Mutating a nanobody against an HPr family phosphocarrier protein

The target was an HPr family phosphocarrier protein from Eubacteriales.

Target sequence: MIVKPITFPNHQPLNRTLAAQVVQTASRFDARVMIRRHQKVVNAKSMLGLLSLDADEQNEMFLVCDGADEEAASAAVLPFFEA

Starting nanobody, numbered sequentially along the chain: QVQLQESGGGLVQAGGSLTLSCAVSGLTSRGVAIGWFRQAPGKEREFVAAIFDIFDKTYYTDSVKGRFTISRDNAKNTVFLQMNSLKPEDTAVYYCAALEVTGTVRVLRLEDYNYWGQGTQVTVSS

The predicted pose of the binder on its target:
Amino acid sequence: MIVKPITFPNHQPLNRTLAAQVVQTASRFDARVMIRRHQKVVNAKSMLGLLSLDADEQNEMFLVCDGADEEAASAAVLPFFEA
Amino acid sequence: QVQLQESGGGLVQAGGSLTLSCAVSGLTSRGVAIGWFRQAPGKEREFVAAIFDIFDKTYYTDSVKGRFTISRDNAKNTVFLQMNSLKPEDTAVYYCAALEVTGTVRVLRLEDYNYWGQGTQVTVSS
């Protein structure tokens, strides 16, 4: 399991276009790709999961990748969330 | 401040069982995992098991799979290592450690753990 702190691009919640790109990218990997915020974990391979993330800047977010290709999954998905 | 205190070590015969406990306090929202590590005489400290804080995701080194079980009591902030079918090769000082995210961190990587307990001795006699 690899974990990295992330932020929304431009401090704004994902729109449908960006969320779809994240889902498409994350779905290329066998690893579980998740976003942890507070006590909530959402599946980054799910549009519903990603669109449930709002612009709550009071809670830190973490990209969590777990599986045989976790390093590659993390490297591919991380650029969508850096400020 | 994060504090970790191990207990439950001791002397046991081969084939026996022990339960180690780690009392954890002071973790922030960046605290993502608790791990167990061990150091045998004359060897480097090595990963044994870890548990992720949000879901019941656990990790084990291959030599302990099926014999050791990591678990936690969320109400008391206590992490356990149940050690069954103990072997003389399991003799070591066992350390509890906490992983707080300060950048990219890896749950299996000893060097990424920020806080350590003082250790508890486990001795398995043949």
């Amino acid at each position: 399991m690899i974990v990295k702190p992330i932020t929304f691009p431009n401090h704004q919640p994902l729109n449908r276009t960006l969320a779809a790109q994240v889902v498409q990218t994350a779905s290329r990997f066998d690893a579980r790709v998740m976003i942890r915020r507070h006590q909530k974990v959402v599946n980054a391979k799910s549009m519903l999961g990603l669109l449930s993330l709002d612009a709550d800047e009071q809670n830190e977010m973490f990209l969590v990748c777990d599986g045989a290709d976790e390093e590659a999954a993390s490297a591919a998905v991380l650029p969508f969330f850096e400020a | 401040q994060v504090q970790l205190q191990e207990s439950g070590g001791g002397l046991v015969q081969a084939g026996g069982s022990l339960t180690l406990s780690c009392a954890v306090s002071g973790l922030t929202s960046r605290g993502v995992a608790i791990g167990w590590f061990r150091q045998a005489p004359g060897k480097e400290r090595e990963f044994v098991a870890a548990i992720f804080d949000i879901f019941d995701k656990t990790y084990y080194t291959d030599s302990v799979k099926g014999r050791f079980t990591i678990s936690r009591d969320n109400a008391k902030n206590t992490v356990f290592l149940q050690m069954n079918s103990l072997k003389p090769e399991d003799t070591a000082v066992y350390y509890c450690a906490a992983l707080e995210v300060t950048g990219t961190v890896r749950v299996l990587r000893l060097e990424d753990y920020n806080y350590w307990g003082q250790g508890t001795q486990v001795t398995v006699s043949s």

However plausible they look, the structures and binding effects described here were computed, not measured.

Introducing F52Y and V107K into the starting binder greatly decreased its predicted affinity. Binder F52, in CDR2, had rested against target M1 and V64, while V107, in CDR3, had touched M1 and hydrogen-bonded to it backbone to backbone. The variant could not be placed reliably on the target, so its contacts were unknown. Both mutations added polarity beside a greasy methionine, a plausible cost.

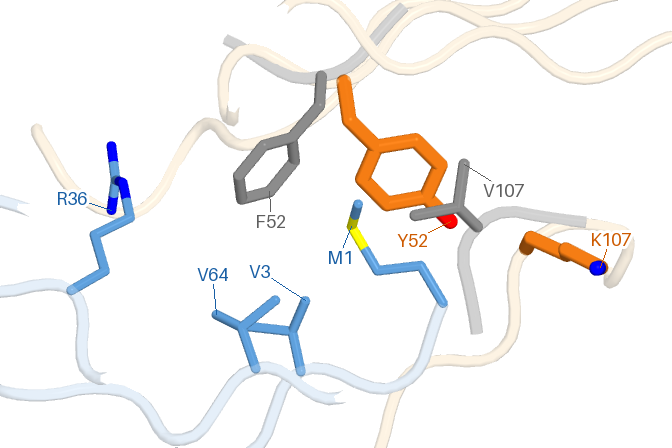
F52Y and V107K near target M1, V3, R36 and V64, with old side chains in gray, new ones in orange and target residues in blue. Throughout, dashed lines are the polar contacts of just the one model drawn; the text counts only contacts that most of the models share.

The G103E and V107L variant's computed affinity seemed far lower than that of the starting design, which remained the current lead. Binder G103 had only grazed target V3, K4 and P5. No dependable complex emerged, but losing glycine's flexibility may have strained the loop, or leucine may have fitted less neatly than valine against target M1.

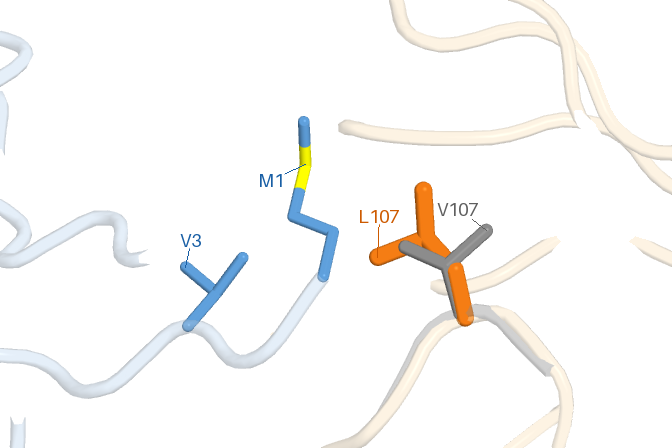
V107L, laid onto the earlier design's pose, beside target M1 and V3.

With D53S and I54V, the binder was predicted to grip the target less well. Binder D53 had formed a salt bridge with target R36, and I54 had lain against target R36, Q39 and V41. The new arrangement was uncertain, although serine lacks the charge for that bridge and valine offers less packing surface.

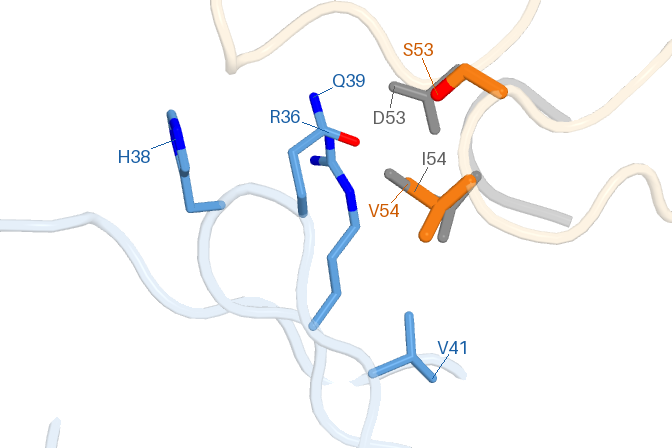
D53S and I54V with target R36, H38, Q39 and V41.

The predicted binding outlook for G31H and V105I was strongly negative. Binder G31, in CDR1, had brushed target R36, while V105 had met target V3 through both its side chain and a backbone hydrogen bond. Backbone pairing needs close spacing, which extra bulk might have disturbed, but there was no trustworthy model to check this against.

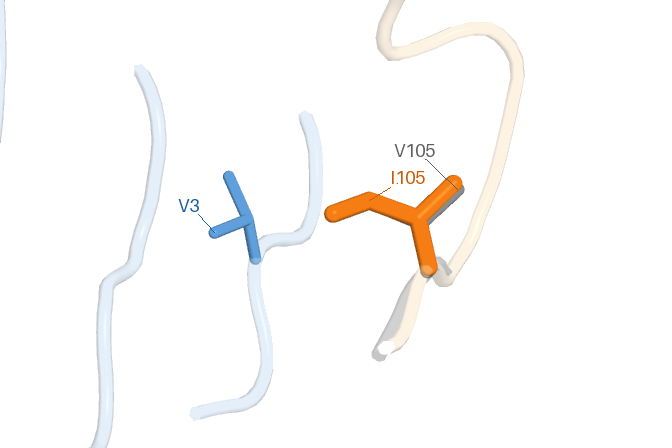
V105I beside target V3.

For the binder carrying D53N and T104I, modelled association was heavily disfavored relative to the current lead, and its position was unresolved. Asparagine kept roughly the shape of binder D53 but removed the charge facing target R36. Binder T104 had touched target I2 and hydrogen-bonded to K4, and isoleucine lacks its hydroxyl. Either loss could have mattered.

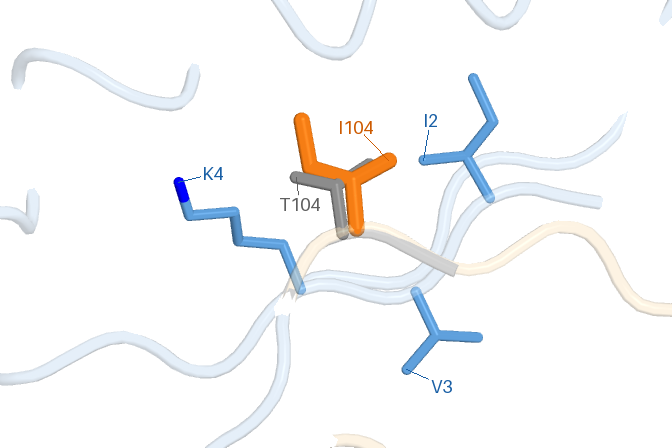
T104I with target I2, V3 and K4.

Introducing G103P and R106K sharply decreased the expected affinity and left no reliable picture of the complex. Binder R106 had leaned on target I2 and formed a salt bridge with E71. Lysine preserves the charge but not arginine's broad, flat end, and proline restricts the backbone, so a change in either side-chain or loop shape may have been responsible.

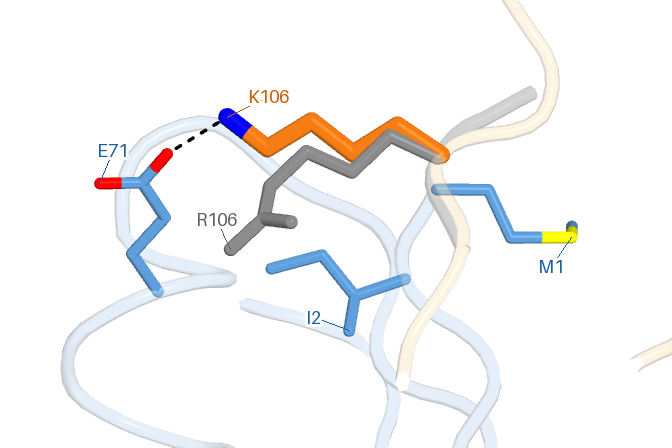
R106K with target M1, I2 and E71.

The G31V and Y59F variant's predicted affinity appeared higher, and it became the current lead. Binder V31 only skimmed target R36, as glycine had. Binder Y59 had contacted target M1 and D66, hydrogen-bonding to the latter, whereas F59 kept just M1 in this model. Phenylalanine suits a methionine neighbor, and the hydrogen bond was apparently dispensable, but the contacts did not explain the gain.

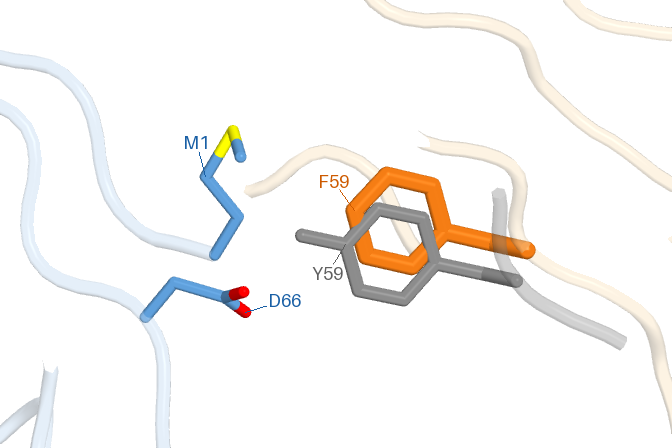
Y59F beside target M1 and D66.

With F55G and R106Y, the binder was modelled as gripping better, and both mutations joined the current lead. Binder position 55 gave up its contact with target V41. Binder Y106 stayed against target I2 and replaced the salt bridge to E71 with packing and a hydrogen bond. A ring tipped with a hydroxyl plausibly suited this mix of hydrophobic and acidic neighbors, although the glycine may also have contributed.

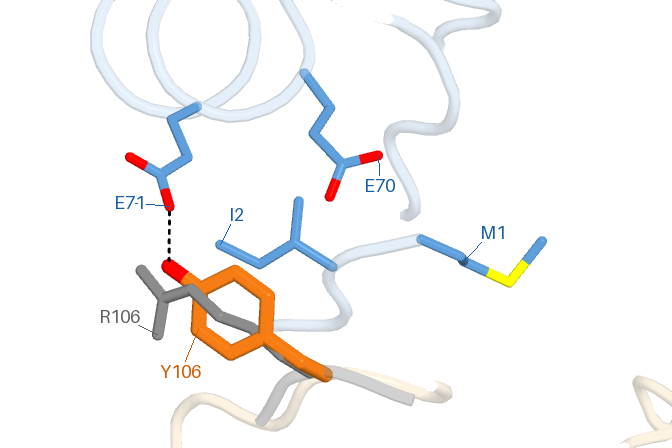
R106Y with target M1, I2, E70 and E71.

For I54V and V105L, the computed binding outlook was much poorer than the current lead's, with no convincing placement. The mutations trimmed the binder side chain lying on target R36, Q39 and V41 and enlarged the one paired with target V3. Both isoleucine and leucine at binder position 105 had now accompanied large losses, suggesting limited room, though neither was tested alone.

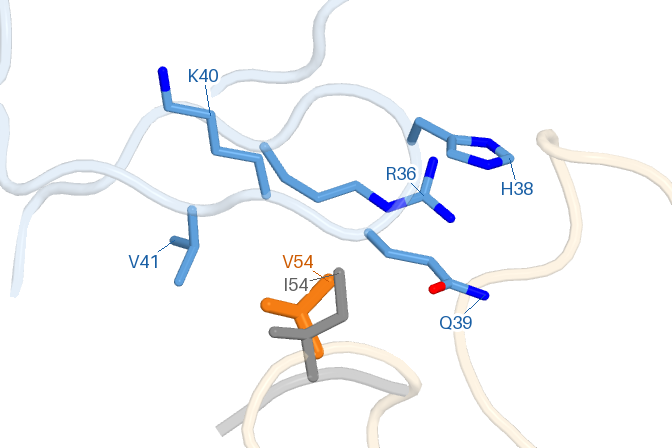
I54V with target R36, H38, Q39, K40 and V41.

For the binder carrying F52L and T104N, predicted association was strongly disfavored. In the current lead, F52 covered target M1 and V64, and T104 sat against target I2 and K4. The variant's contacts could not be established, but leucine lacks the aromatic face and asparagine lacks threonine's methyl group, so either could have weakened hydrophobic packing.

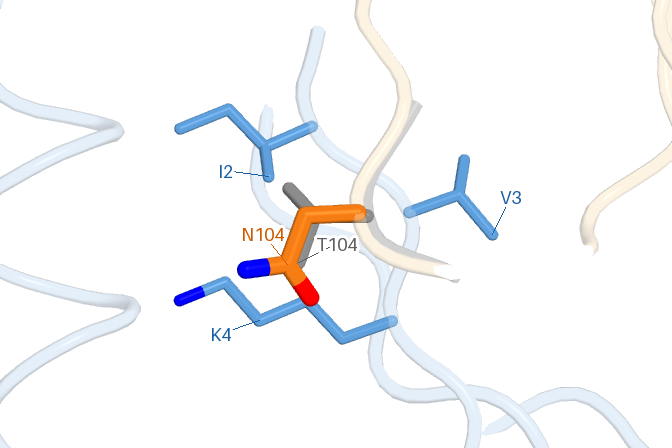
T104N with target I2, V3 and K4.

Introducing F52P and V101I decreased the predicted affinity. Binder P52 still reached target M1 but lost V64, while I101 added target K4 to valine's contacts with V3, P5 and F62. Elsewhere, binder I54 traded target Q39 for V64, and binder V32 lost target R36. Removing the aromatic ring may have rearranged the neighboring side chains at a cost the new contacts did not repay.

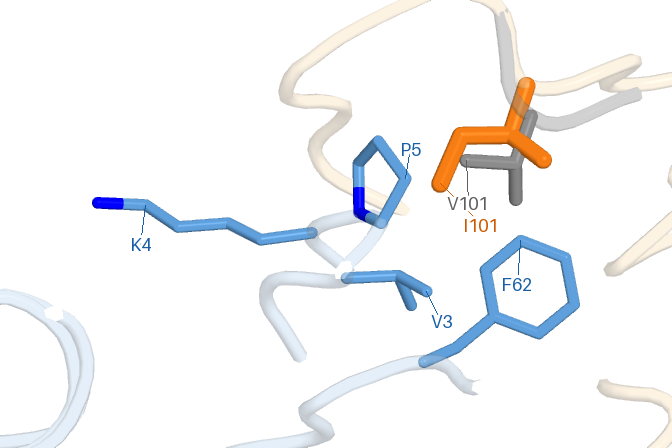
V101I with target V3, K4, P5 and F62.

The D53H and I54Y variant's modelled affinity seemed far below the current lead's, and its orientation was uncertain. Histidine removed the binder's negative charge beside target R36, while tyrosine put a large ring where isoleucine had met target R36, Q39 and V41. Every replacement of binder D53 had accompanied a loss, which pointed to the salt bridge without isolating it.

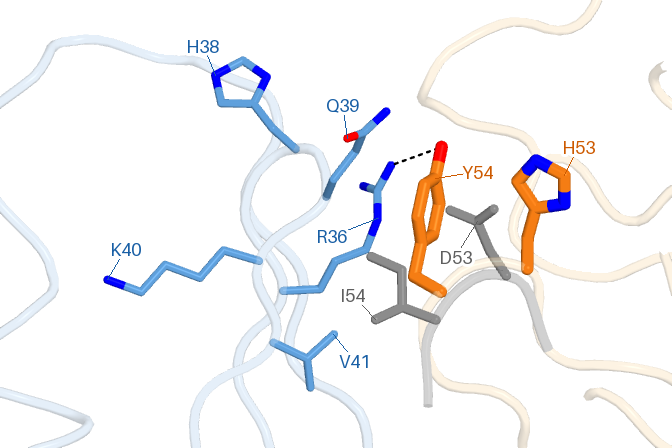
D53H and I54Y with target R36, H38, Q39, K40 and V41.

With T104Y and Y106H, the binder was expected to grip much worse. Binder Y104 retained threonine's contacts with target I2 and K4. Binder H106 kept target I2 and gained M1, but left E71 and hydrogen-bonded to E70 instead. The neighboring glutamate may have been a poor substitute, or the bulk at position 104 may have been hard to accommodate.

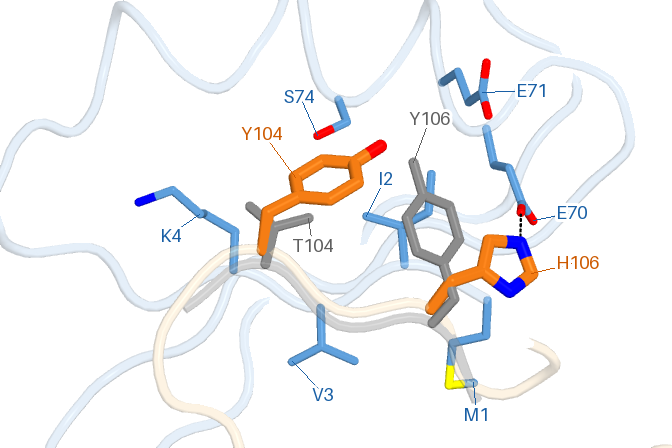
T104Y and Y106H with target M1, I2, V3, K4, E70, E71 and S74.

The predicted binding outlook for T104S and Y106F was negative. Each mutation removed one small group. Without threonine's methyl, binder S104 kept target K4 but lost I2. Without tyrosine's hydroxyl, binder F106 still lay against target I2 and E71 but made no hydrogen bond. At least one of those groups was probably useful.

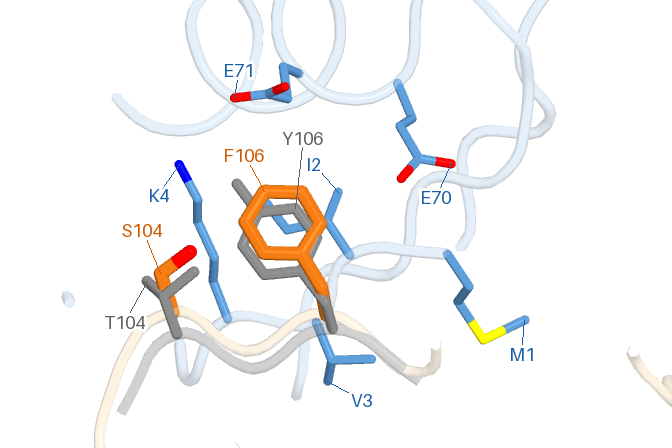
T104S and Y106F with target M1, I2, V3, K4, E70 and E71.

For the binder carrying S29D and I54R, computed association was favored, making it the current lead. Binder D29 preserved the backbone hydrogen bond to target R36 and added packing and a hydrogen bond with H38, a good partner for a carboxylate. Binder R54 surrendered isoleucine's packing and merely grazed target Q39, while binder D53 now also nestled against R36. These gains may have outweighed the lost packing, though neither mutation could be credited alone.

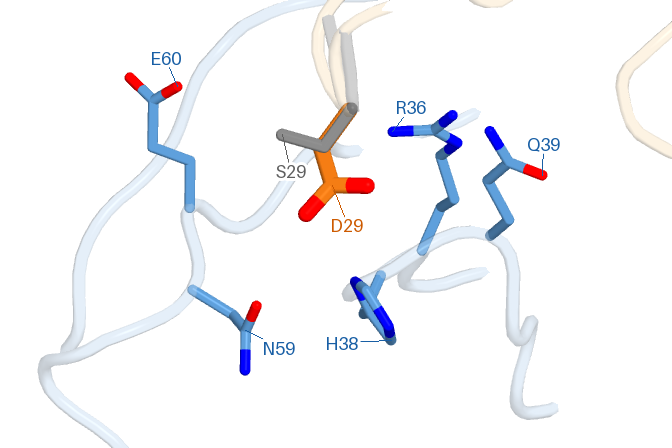
S29D with target R36, H38, Q39, N59 and E60.

Introducing V32R and T104S greatly decreased the modelled affinity. Binder V32 had rested on target V3 and R36. Arginine reached target F62 and hydrogen-bonded to the H38 backbone, but brought its positive charge close to that of R36. Binder D29 lost its backbone bond to R36 and its packing with H38, binder F59 lost a contact it had by then with target D66, and S104 again lost target I2. Charge repulsion plausibly contributed to the disruption.

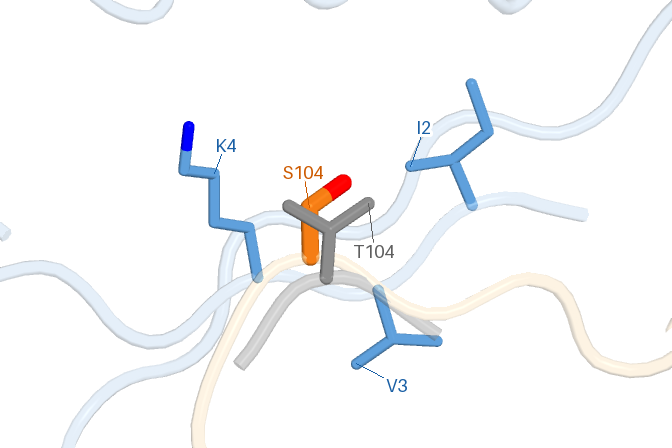
T104S with target I2, V3 and K4.

The D29H and G103W variant's predicted affinity appeared far lower than the current lead's. Binder H29 kept the backbone bond to target R36 but exchanged H38 for E60 and F62, hydrogen-bonding to E60. Binder R54 settled against target Q39, while W103 scarcely reached target V3 and P5. Losing H38 may have hurt, as may replacing a flexible glycine with a large ring that found little to touch.

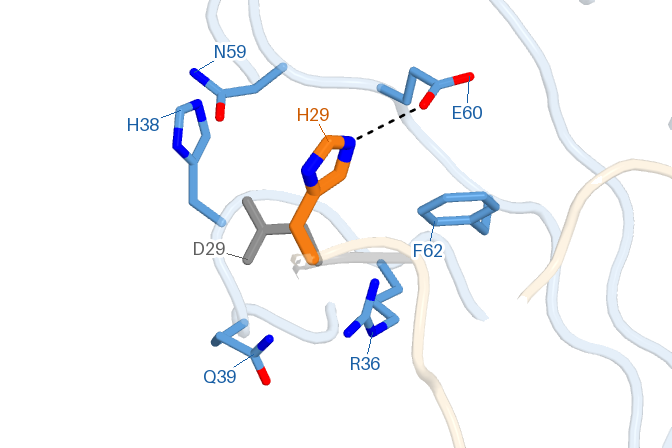
D29H with target R36, H38, Q39, N59, E60 and F62.

For V31L and F59V, the computed binding outlook was very unfavorable, and no credible complex was obtained. Binder V31 had made only glancing contact with target R36, whereas F59 had spanned target M1 and D66. Valine was perhaps too short to replace that ring, although crowding by leucine could not be excluded.

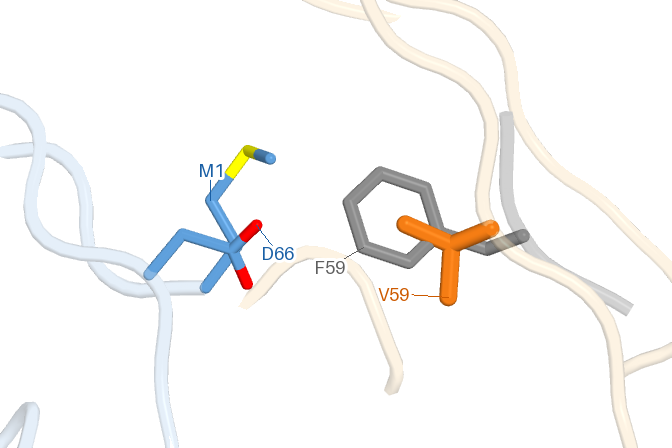
F59V beside target M1 and D66.

The best design overall carried S29D, G31V, I54R, F55G, Y59F and R106Y. It was predicted to bind far better than the starting nanobody, and its interface was modelled with confidence.

Final sequence: QVQLQESGGGLVQAGGSLTLSCAVSGLTDRVVAIGWFRQAPGKEREFVAAIFDRGDKTFYTDSVKGRFTISRDNAKNTVFLQMNSLKPEDTAVYYCAALEVTGTVYVLRLEDYNYWGQGTQVTVSS

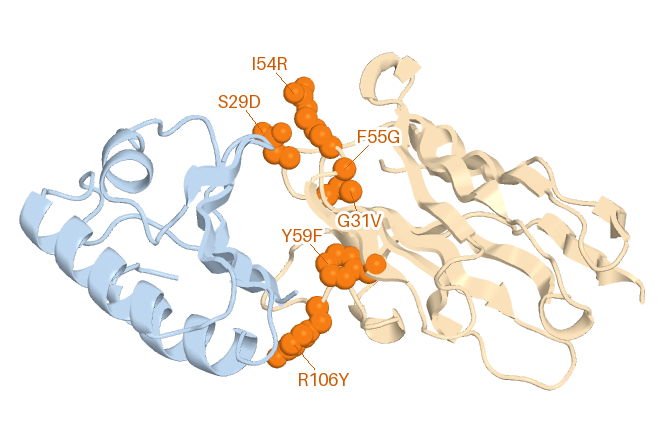
The whole final complex, with the target in pale blue, the binder in pale orange and the side chains that differ from the start as orange spheres.

The predictions favored a binder whose CDR3 followed the target's first few residues closely. Binder V105 and V107 paired their backbones with target V3 and M1, V101 covered target V3, P5 and F62, and T104 fitted against target I2 and K4. At binder position 106, a hydroxyl-bearing ring served both target I2 and E71. Nonpolar rings at binder positions 52 and 59 lay against target M1, with F52 also reaching V64.

Around these contacts, the favored chemistry was largely polar: binder D53 with target R36, binder D29 with target H38, and the salt bridges from binder R30 and K57, never mutated, to target E60 and D66. The original hydrophobic side chains at binder positions 54 and 55 were replaceable.

Because mutations came in pairs, each preference remained an inference. With that caution, the predictions favored keeping binder G103, a small hydrophobe at 32 and an acid at 53, and avoiding larger side chains at 105 and 107, the loss of the rings at 52 and 59, and a positive charge pressed against target R36.